A nanobody against the starvation-inducible DNA-binding protein of Cohnella

The surface covered by this nanobody, on the starvation-inducible DNA-binding protein from Cohnella, is made of two helical stretches and the loop that runs toward the C-terminus. It mixes nonpolar side chains with amides, acids and lysines. No binding measurements enter this account, and every structure and outcome is a computed prediction.

Target sequence: MPKIQNNLNQNLADWSVIYFKLHHFHWYVKGPHFQTLHLKFEELYDFAAISLDEVAERILSIGGKPASTMKEYLSLTKVKEGGDETKDVDMVKAVIDDFILLTNGLNETMELAEEAGDAPTADLLTKQVEALQKHIWMLSATAGINVPTKVKA

Starting nanobody sequence: QVQLVESGGGLVQAGGSLRLACIASGRTSILNIMAWFRQAPGKEREFVAAIWRALGVAYYGESVKGRFTISRDNAKNTVYLQMNRLKPEDTAVYFCAASKKFSLEVGYEEDYNFWGQGTQVTVSS

A model of the two together, with the target as the first chain:
């Protein structure tokens, strides 16, 4: 149980920092895609708000203590805060990278939950991972990112 | 924990087609990406194709793009590689691989946790 709770708190911290990072992007995006991206970043921070609350409440429901301060989130998170992106496409790429990082963090927690027979945790995180992968696919298409294949040595 | 078994390899004339299958068994719920790699004699293993298991988004190596199609049937825990317009250069052992980790960079063999034994594909002139 502590192992699952520790991982859930990592996931919660990452969600929480992504939530604020998406607000930064929503406020600061400029360029030819402003109208679309201003709305998209809002949609995504609304998604992050719901998702972080689901994780925090799951921690509570299994007897844990969710991280709940900015200091705790910054100390736990693997997500880099925003602020250095200069182009709208760089903001989209940052969100894609953060969603990939979070997807893999959630997958690690799902593996622990399945090993422990914690089906409700695994089910919750499966739904979040599926949604994240859909957003990654759509954002990649929006940014015109060619997904690299590491074909050559 | 997870076993991958390839089938469908064989000998085919240039211009022909083959369909490979990879059946996953065991704890398949942890798999995010499935892929095909190939290795010709004396050469390094080469990325062929990958697919996101959940959404079915597919990626291809440049040498097979437009000729090969990767697909999956999650109900059967199976991934397929349809190989069309085969060339002698496609001759190799084809390996099925699977990763627990999600990534957009799908061509790095070291990122794949599970591997099949391989199936031989031989394309004659």
């Amino acid at each position: 149980m502590p192992k699952i709770q520790n991982n859930l708190n990592q996931n919660l911290a990452d969600w929480s920092v992504i939530y604020f990072k998406l607000h930064h992007f929503h406020w600061y995006v400029k360029g030819p895609h402003f109208q679309t991206l201003h709305l998209k970043f809002e949609e995504l921070y609304d998604f992050a708000a719901i998702s972080l609350d689901e994780v925090a409440e799951r921690i509570l429901s299994i007897g844990g203590k969710p991280a709940s301060t900015m200091k705790e989130y910054l100390s736990l998170t693997k997500v880099k805060e925003g602020g250095d992106e200069t182009k709208d496409v760089d903001m989209v790429k940052a969100v894609i990278d953060d969603f990939i990082l979070l997807t893999n963090g959630l997958n690690e927690t799902m593996e622990l939950a399945e090993e422990a027979g914690d089906a409700p945790t695994a089910d919750l995180l499966t739904k979040q991972v599926e949604a994240l992968q859909k957003h990654i696919w759509m954002l990649s298409a929006t940014a015109g990112i060619n997904v690299p294949t590491k074909v050559k040595a | 924990q997870v076993q991958l078994v390839e089938s469908g390899g064989g000998l085919v004339q240039a211009g022909g087609s083959l369909r490979l299958a990879c059946i996953a068994s065991g704890r398949t719920s942890i798999l995010n990406i499935m892929a095909w790699f190939r290795q010709a004699p004396g050469k390094e293993r080469e990325f062929v194709a990958a697919i996101w298991r959940a959404l079915g988004v597919a990626y291809y190596g440049e040498s097979v793009k437009g000729r090969f199609t990767i697909s999956r049937d999650n109900a059967k825990n199976t991934v397929y590689l349809q190989m069309n317009r085969l060339k002698p250069e496609d001759t190799a052992v084809y390996f099925c691989a699977a990763s627990k980790k999600f990534s957009l960079e799908v061509g790095y063999e070291e990122d794949y946790n599970f591997w099949g034994q391989g199936t031989q594909v031989t394309v004659s002139s």

Residues are numbered sequentially along each chain, without antibody numbering. Every edit is in the nanobody, and each mutant is made from and compared with the running best, initially the starting design.

For the W52Y mutant, in CDR2, we'd expect binding to be weaker than the running best's. The nanobody's tryptophan rests against target W137, whereas tyrosine loses that contact and only grazes target V147. The smaller ring probably covers this nonpolar surface less well in this setting, and the edit is dropped.

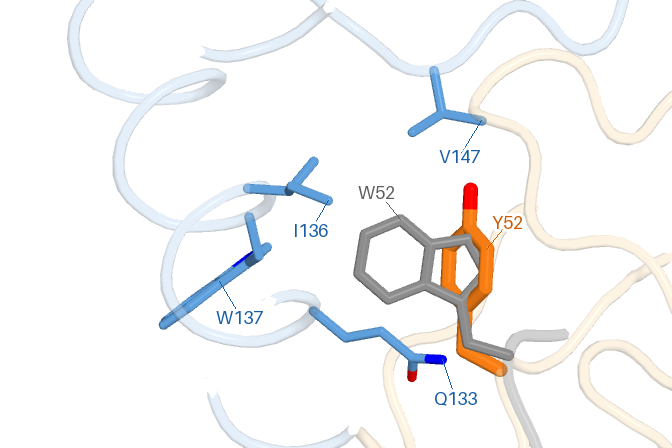
W52Y, with the old side chain in gray, the new one in orange, and target Q133, I136, W137 and V147 in blue. These views use one predicted model apiece and draw its polar contacts as dashes; a bond that most other predictions lack is treated as absent in the text.

On this prediction, R27K in CDR1 with F102L in CDR3 would make binding much weaker. Nanobody R27 forms salt bridges with target E114 and E115 and a hydrogen bond to the backbone of E111. Nanobody F102 lies against target I100, T103, Q133 and I136. Lysine keeps the charge with fewer hydrogen-bond donors, and leucine gives up the broad ring. The mutant has no reliable modelled pose, the two effects cannot be separated, and neither edit is kept.

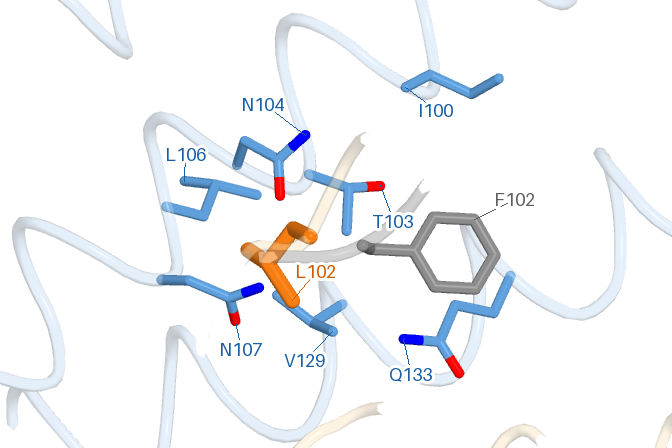
F102L, laid onto the earlier design's pose, with target residues including I100, T103, N104 and Q133.

The predicted effect of F102L with N113D, both in CDR3, is strongly negative. Again the nanobody cannot be placed with confidence, and the pair is discarded. Its N113 has no steady contact with the target, so suspicion falls on the edit shared with the previous mutant. Leucine may be too small to bridge the two target helices as phenylalanine does.

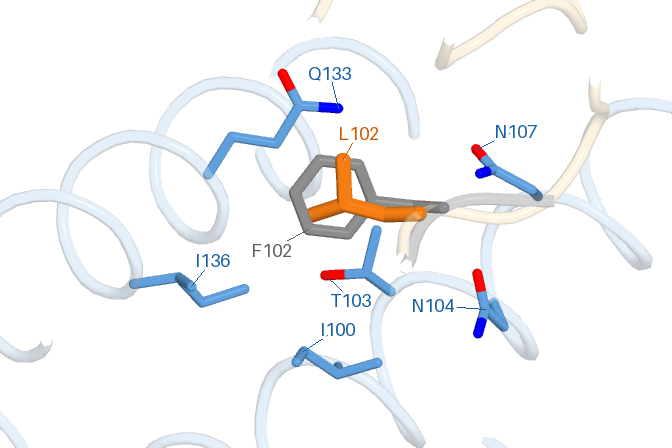
F102L with target I100, T103, N104, N107, Q133 and I136.

For the CDR3 mutant K101S with L104E, we'd expect much weaker binding. In the running best, nanobody K101 leans on target N104, and nanobody L104 sits among target I100, I136 and V147. Serine shortens the first side chain, while glutamate brings a charge to a nonpolar patch, where shedding its water would be costly. Either could contribute, no dependable pose emerges, and both are dropped.

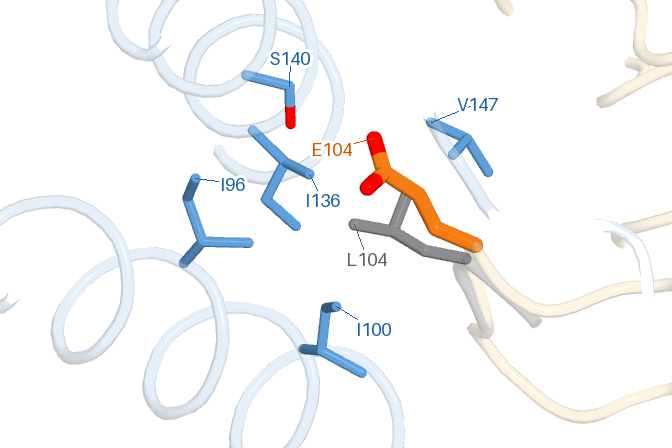
L104E, laid onto the earlier design's pose, with target I96, I100, I136, S140 and V147.

On this prediction, A54S in CDR2 with S99L in CDR3 would make binding stronger. Alanine only brushes target Q133, whereas serine's hydroxyl makes a hydrogen bond to it. Nanobody position 99 has no steady target contact as either serine or leucine, so any contribution from it is presumably indirect. The new bond is the visible gain, though this mutant cannot show that it is the cause. Both edits enter the running best.

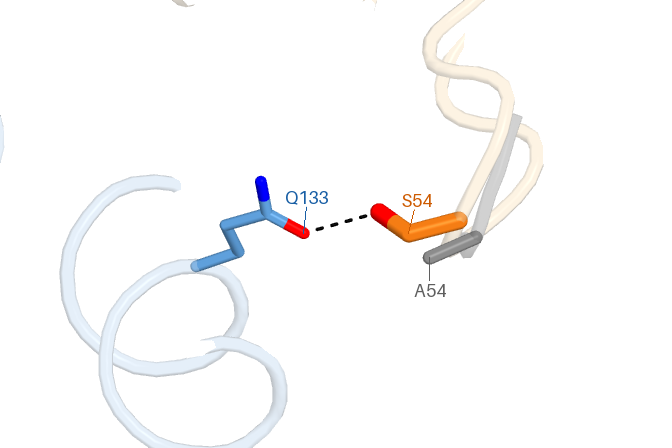
A54S with target Q133.

The predicted effect of W52Y on this new background is negative. Tryptophan here contacts both Q133 and W137 of the target, and tyrosine trades these for a glancing touch on V147. The hydrogen bond from nanobody S54 to target Q133 also disappears, which suggests that neighboring CDR2 positions influence each other. The running best keeps its tryptophan.

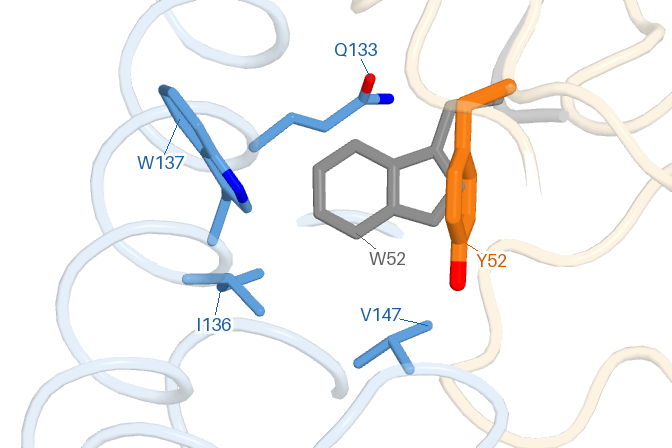
W52Y with target Q133, I136, W137 and V147.

For Y59R in CDR2 with Y108R in CDR3, we'd expect weaker binding. Both tyrosines lie along the target's C-terminal loop, the first against V147 and the second against V151 and K152. Arginine at 59 just reaches target N146, and arginine at 108 finds no steady partner, perhaps because a positive charge is poorly suited to a stretch bearing lysines. The pose shifts as well, moving nanobody W52 off target Q133 and W137 and onto P148. Neither edit is retained.

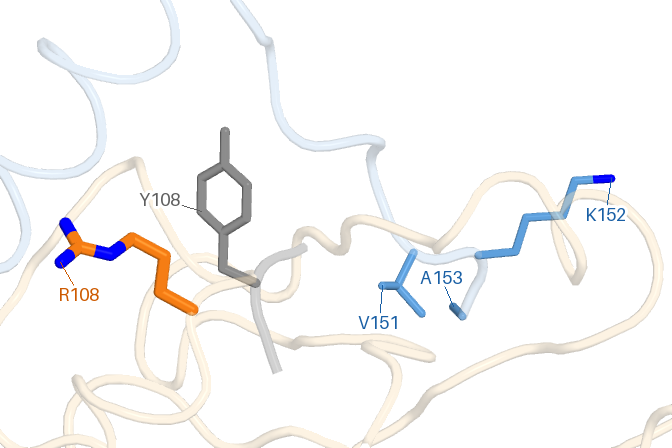
Y108R with target V151, K152 and A153.

On this prediction, L31I in CDR1 with L99H in CDR3 would make binding much weaker. Neither position steadily touches the target before or after, and the loss of contact between nanobody W52 and target Q133 seems too small to explain the result. A branch nearer the backbone at 31, or a polar ring at 99, might disturb the shape of the binding loops. Both leucines stay.

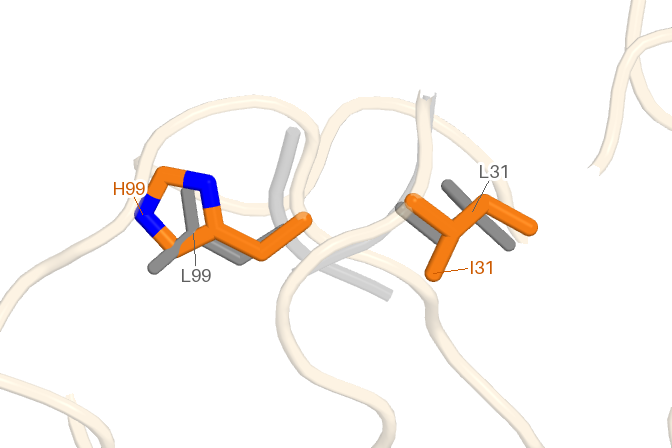
L31I and L99H, with no target residue near enough to be drawn.

The predicted effect of S54A in CDR2 with N113D in CDR3 is about neutral. Returning to alanine removes the hydrogen bond to target Q133, while nanobody position 113 remains without a steady contact. Unless the edits offset each other, that bond is worth little, and the earlier gain may owe more to S99L. The apparent tolerance of N113D also strengthens the case against F102L. The running best is unchanged.

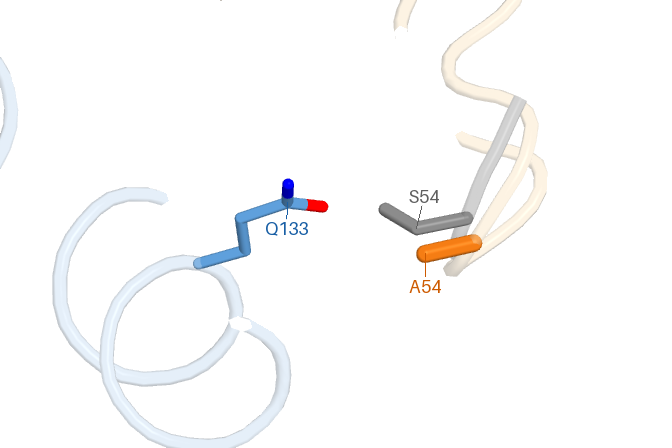
S54A with target Q133.

For N32L in CDR1 with W52Y in CDR2, we'd expect binding to be stronger than the running best's. Asparagine at 32 makes only marginal contact with target N107 and Q133 by this stage, and leucine settles against N107. Tyrosine again gives up target Q133 and W137 for a light touch on V147.

The surrounding contacts change too. The backbones of nanobody I30 and K100 gain hydrogen bonds to target N107, and nanobody L55 takes up contact with target W137. Nanobody S54 loses its bond to target Q133, and nanobody L104 leaves target I136. Since W52Y alone is unfavorable on two backgrounds, the benefit plausibly comes from N32L or from the combination, though N32L is not tested alone. Both edits are carried forward.

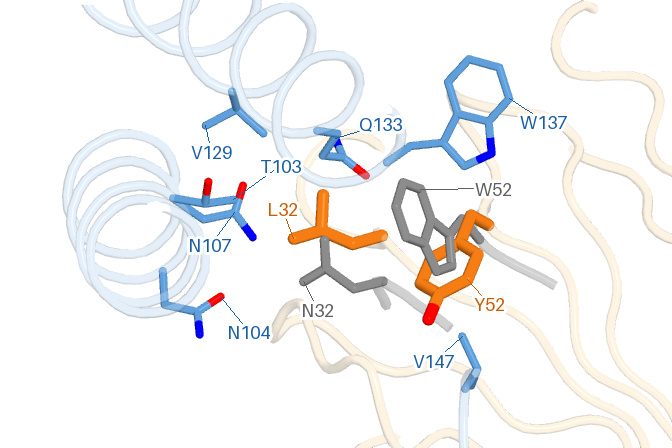
N32L and W52Y with target residues including N107, Q133, W137 and V147.

On this prediction, Y59R in CDR2 with K100N in CDR3 would make binding no different. Arginine again exchanges tyrosine's contact with target V147 for a faint one with N146. Asparagine at 100 loses the salt bridge to target E111 but preserves the backbone hydrogen bond to N107, which needs no particular side chain. Neither lost contact appears essential, so Y108R may have been the costlier edit in the earlier arginine pair. These edits are not adopted.

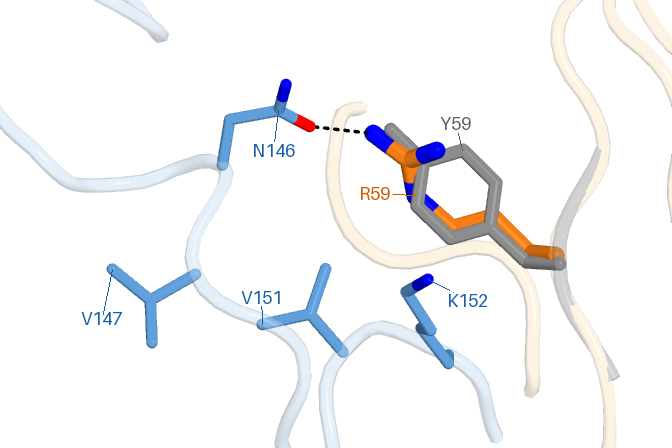
Y59R with target N146, V147, V151 and K152.

The predicted effect of S54G in CDR2 with L104D in CDR3 is strongly negative. Nanobody S54 now only skims target E130 and Q133, so glycine removes little contact, although it may loosen the loop. Aspartate replaces the leucine lying against target I100 with a short, charged side chain. No trustworthy pose is found, as with the mutant carrying glutamate there, and the pair is set aside.

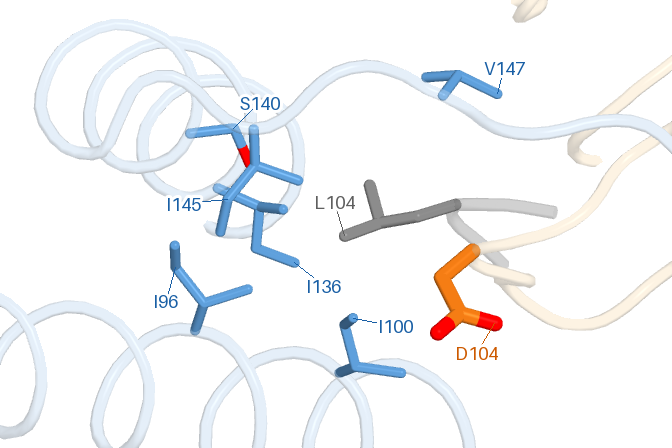
L104D, laid onto the earlier design's pose, with target residues including I96, I100, I136 and V147.

For Y52H in CDR2 with L104D in CDR3, we'd expect much weaker binding. Histidine replaces a tyrosine that scarcely meets target V147, aspartate again removes the leucine beside target I100, and the pose is once more unresolved. Neither edit is kept. An acid at nanobody position 104 has now given the same result with three different companion edits, which makes charge in this nonpolar patch the likely common cause.

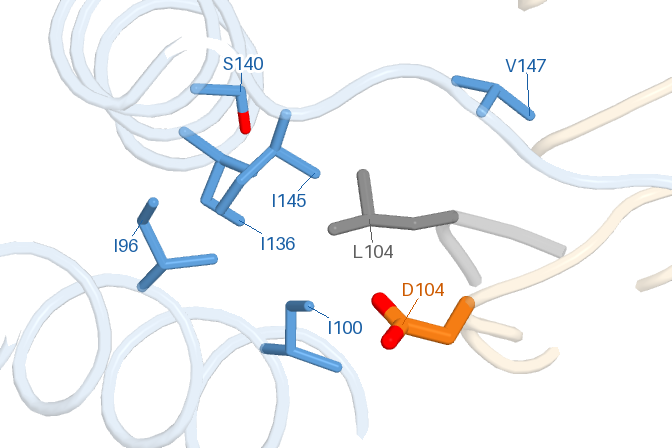
L104D, laid onto the earlier design's pose, with target I96, I100, I136, S140, I145 and V147.

On this prediction, L32F in CDR1 with L55W in CDR2 would make binding much weaker. Phenylalanine extends the contact at 32 from target N107 to T103, V129 and Q133. Tryptophan at 55 keeps target Q133 and W137 but loses K134, and nanobody K101 comes away from target N104. The contacts do not readily explain so large a loss, but two bulkier side chains near target Q133 may crowd the interface. Both edits are dropped.

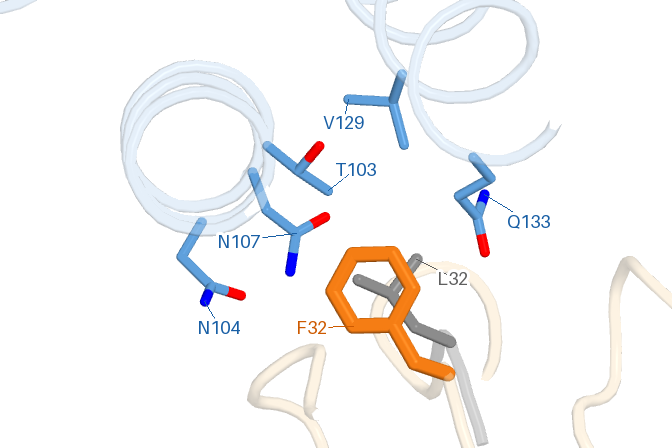
L32F with target T103, N104, N107, V129 and Q133.

The predicted effect of L104F, in CDR3, is about neutral. Leucine contacts target I100, while phenylalanine also reaches I96, I136, S140 and V147, and nanobody Y108 gains contact with target V151. The patch seems to accept a larger nonpolar group without rewarding it, so touching more residues need not improve a design. Leucine remains in the running best.

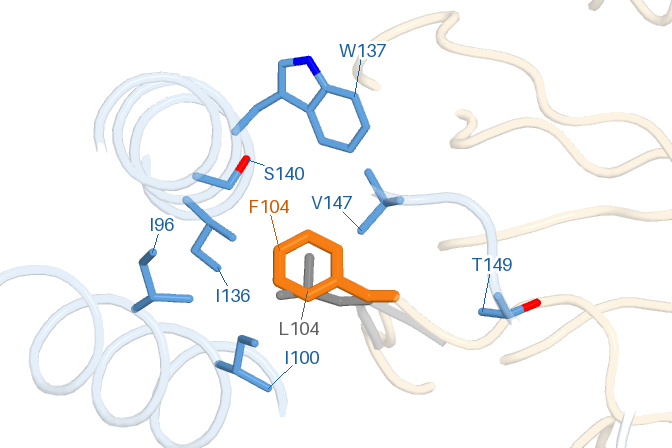
L104F with target residues including I96, I100, I136, S140 and V147.

For the S29R mutant, in CDR1, we'd expect binding to be stronger than the running best's. Serine offers a hydrogen bond to target E114. Arginine forms salt bridges with both E114 and D123, hydrogen-bonds to T126 and the backbone of A122, and lies against M110. Its length and charge appear well matched to a site with an acid on each helix. Farther away, nanobody Y52 meets target P148 and the backbone of nanobody L104 bonds to target T149, while nanobody Y108 leaves target K150. The edit is kept.

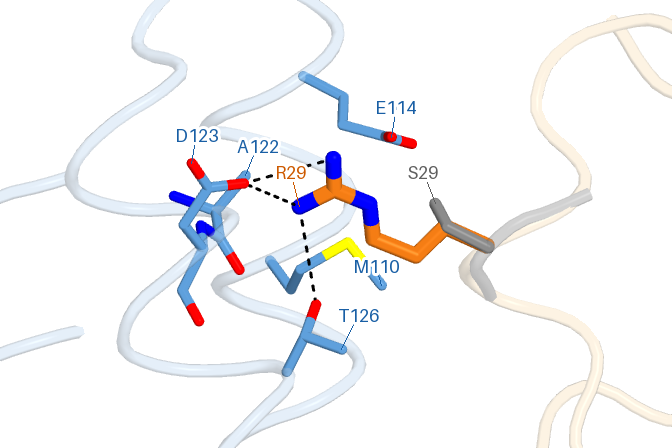
S29R with target M110, E114, A122, D123 and T126.

This mutant is the best design overall, carrying S29R, N32L, W52Y, A54S and S99L. Its modelled interface is confident, and it is predicted to bind far more strongly than the starting nanobody.

Final nanobody sequence: QVQLVESGGGLVQAGGSLRLACIASGRTRILLIMAWFRQAPGKEREFVAAIYRSLGVAYYGESVKGRFTISRDNAKNTVYLQMNRLKPEDTAVYFCAALKKFSLEVGYEEDYNFWGQGTQVTVSS

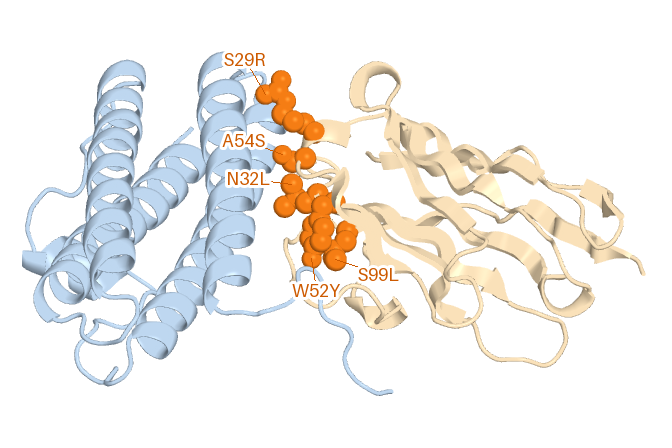
The final complex, with the target in pale blue, the nanobody in pale orange, and side chains that differ from the start as orange spheres.

The predictions favor a binder that meets this target's nonpolar patch with nonpolar side chains and its acidic edge with arginine. In CDR3, that means phenylalanine at 102 against target I100 and I136, and leucine or phenylalanine at 104 against target I100 and V147. In CDR1, arginine at 29 pairs with target E114 and D123, the one gain traced to a single edit, while the retained R27 pairs with E115.

Between these sites, the favored design has leucine at 32 and backbone hydrogen bonds to target N104 and N107. Its L55 covers target W137, and its Y108 lies along the target's C-terminal loop. Tyrosine at 52 is favored only in company with L32, and leucine at 99 seems useful despite making no steady contact. The S54 hydrogen bond and the K100 salt bridge appear dispensable.

The predictions weigh most consistently against an acid at nanobody position 104 and against leucine in place of F102. They also disfavor large aromatics at 32 and 55 together, arginines at 59 and 108 together, and L31I with L99H, a pair showing that residues without steady target contacts can still matter.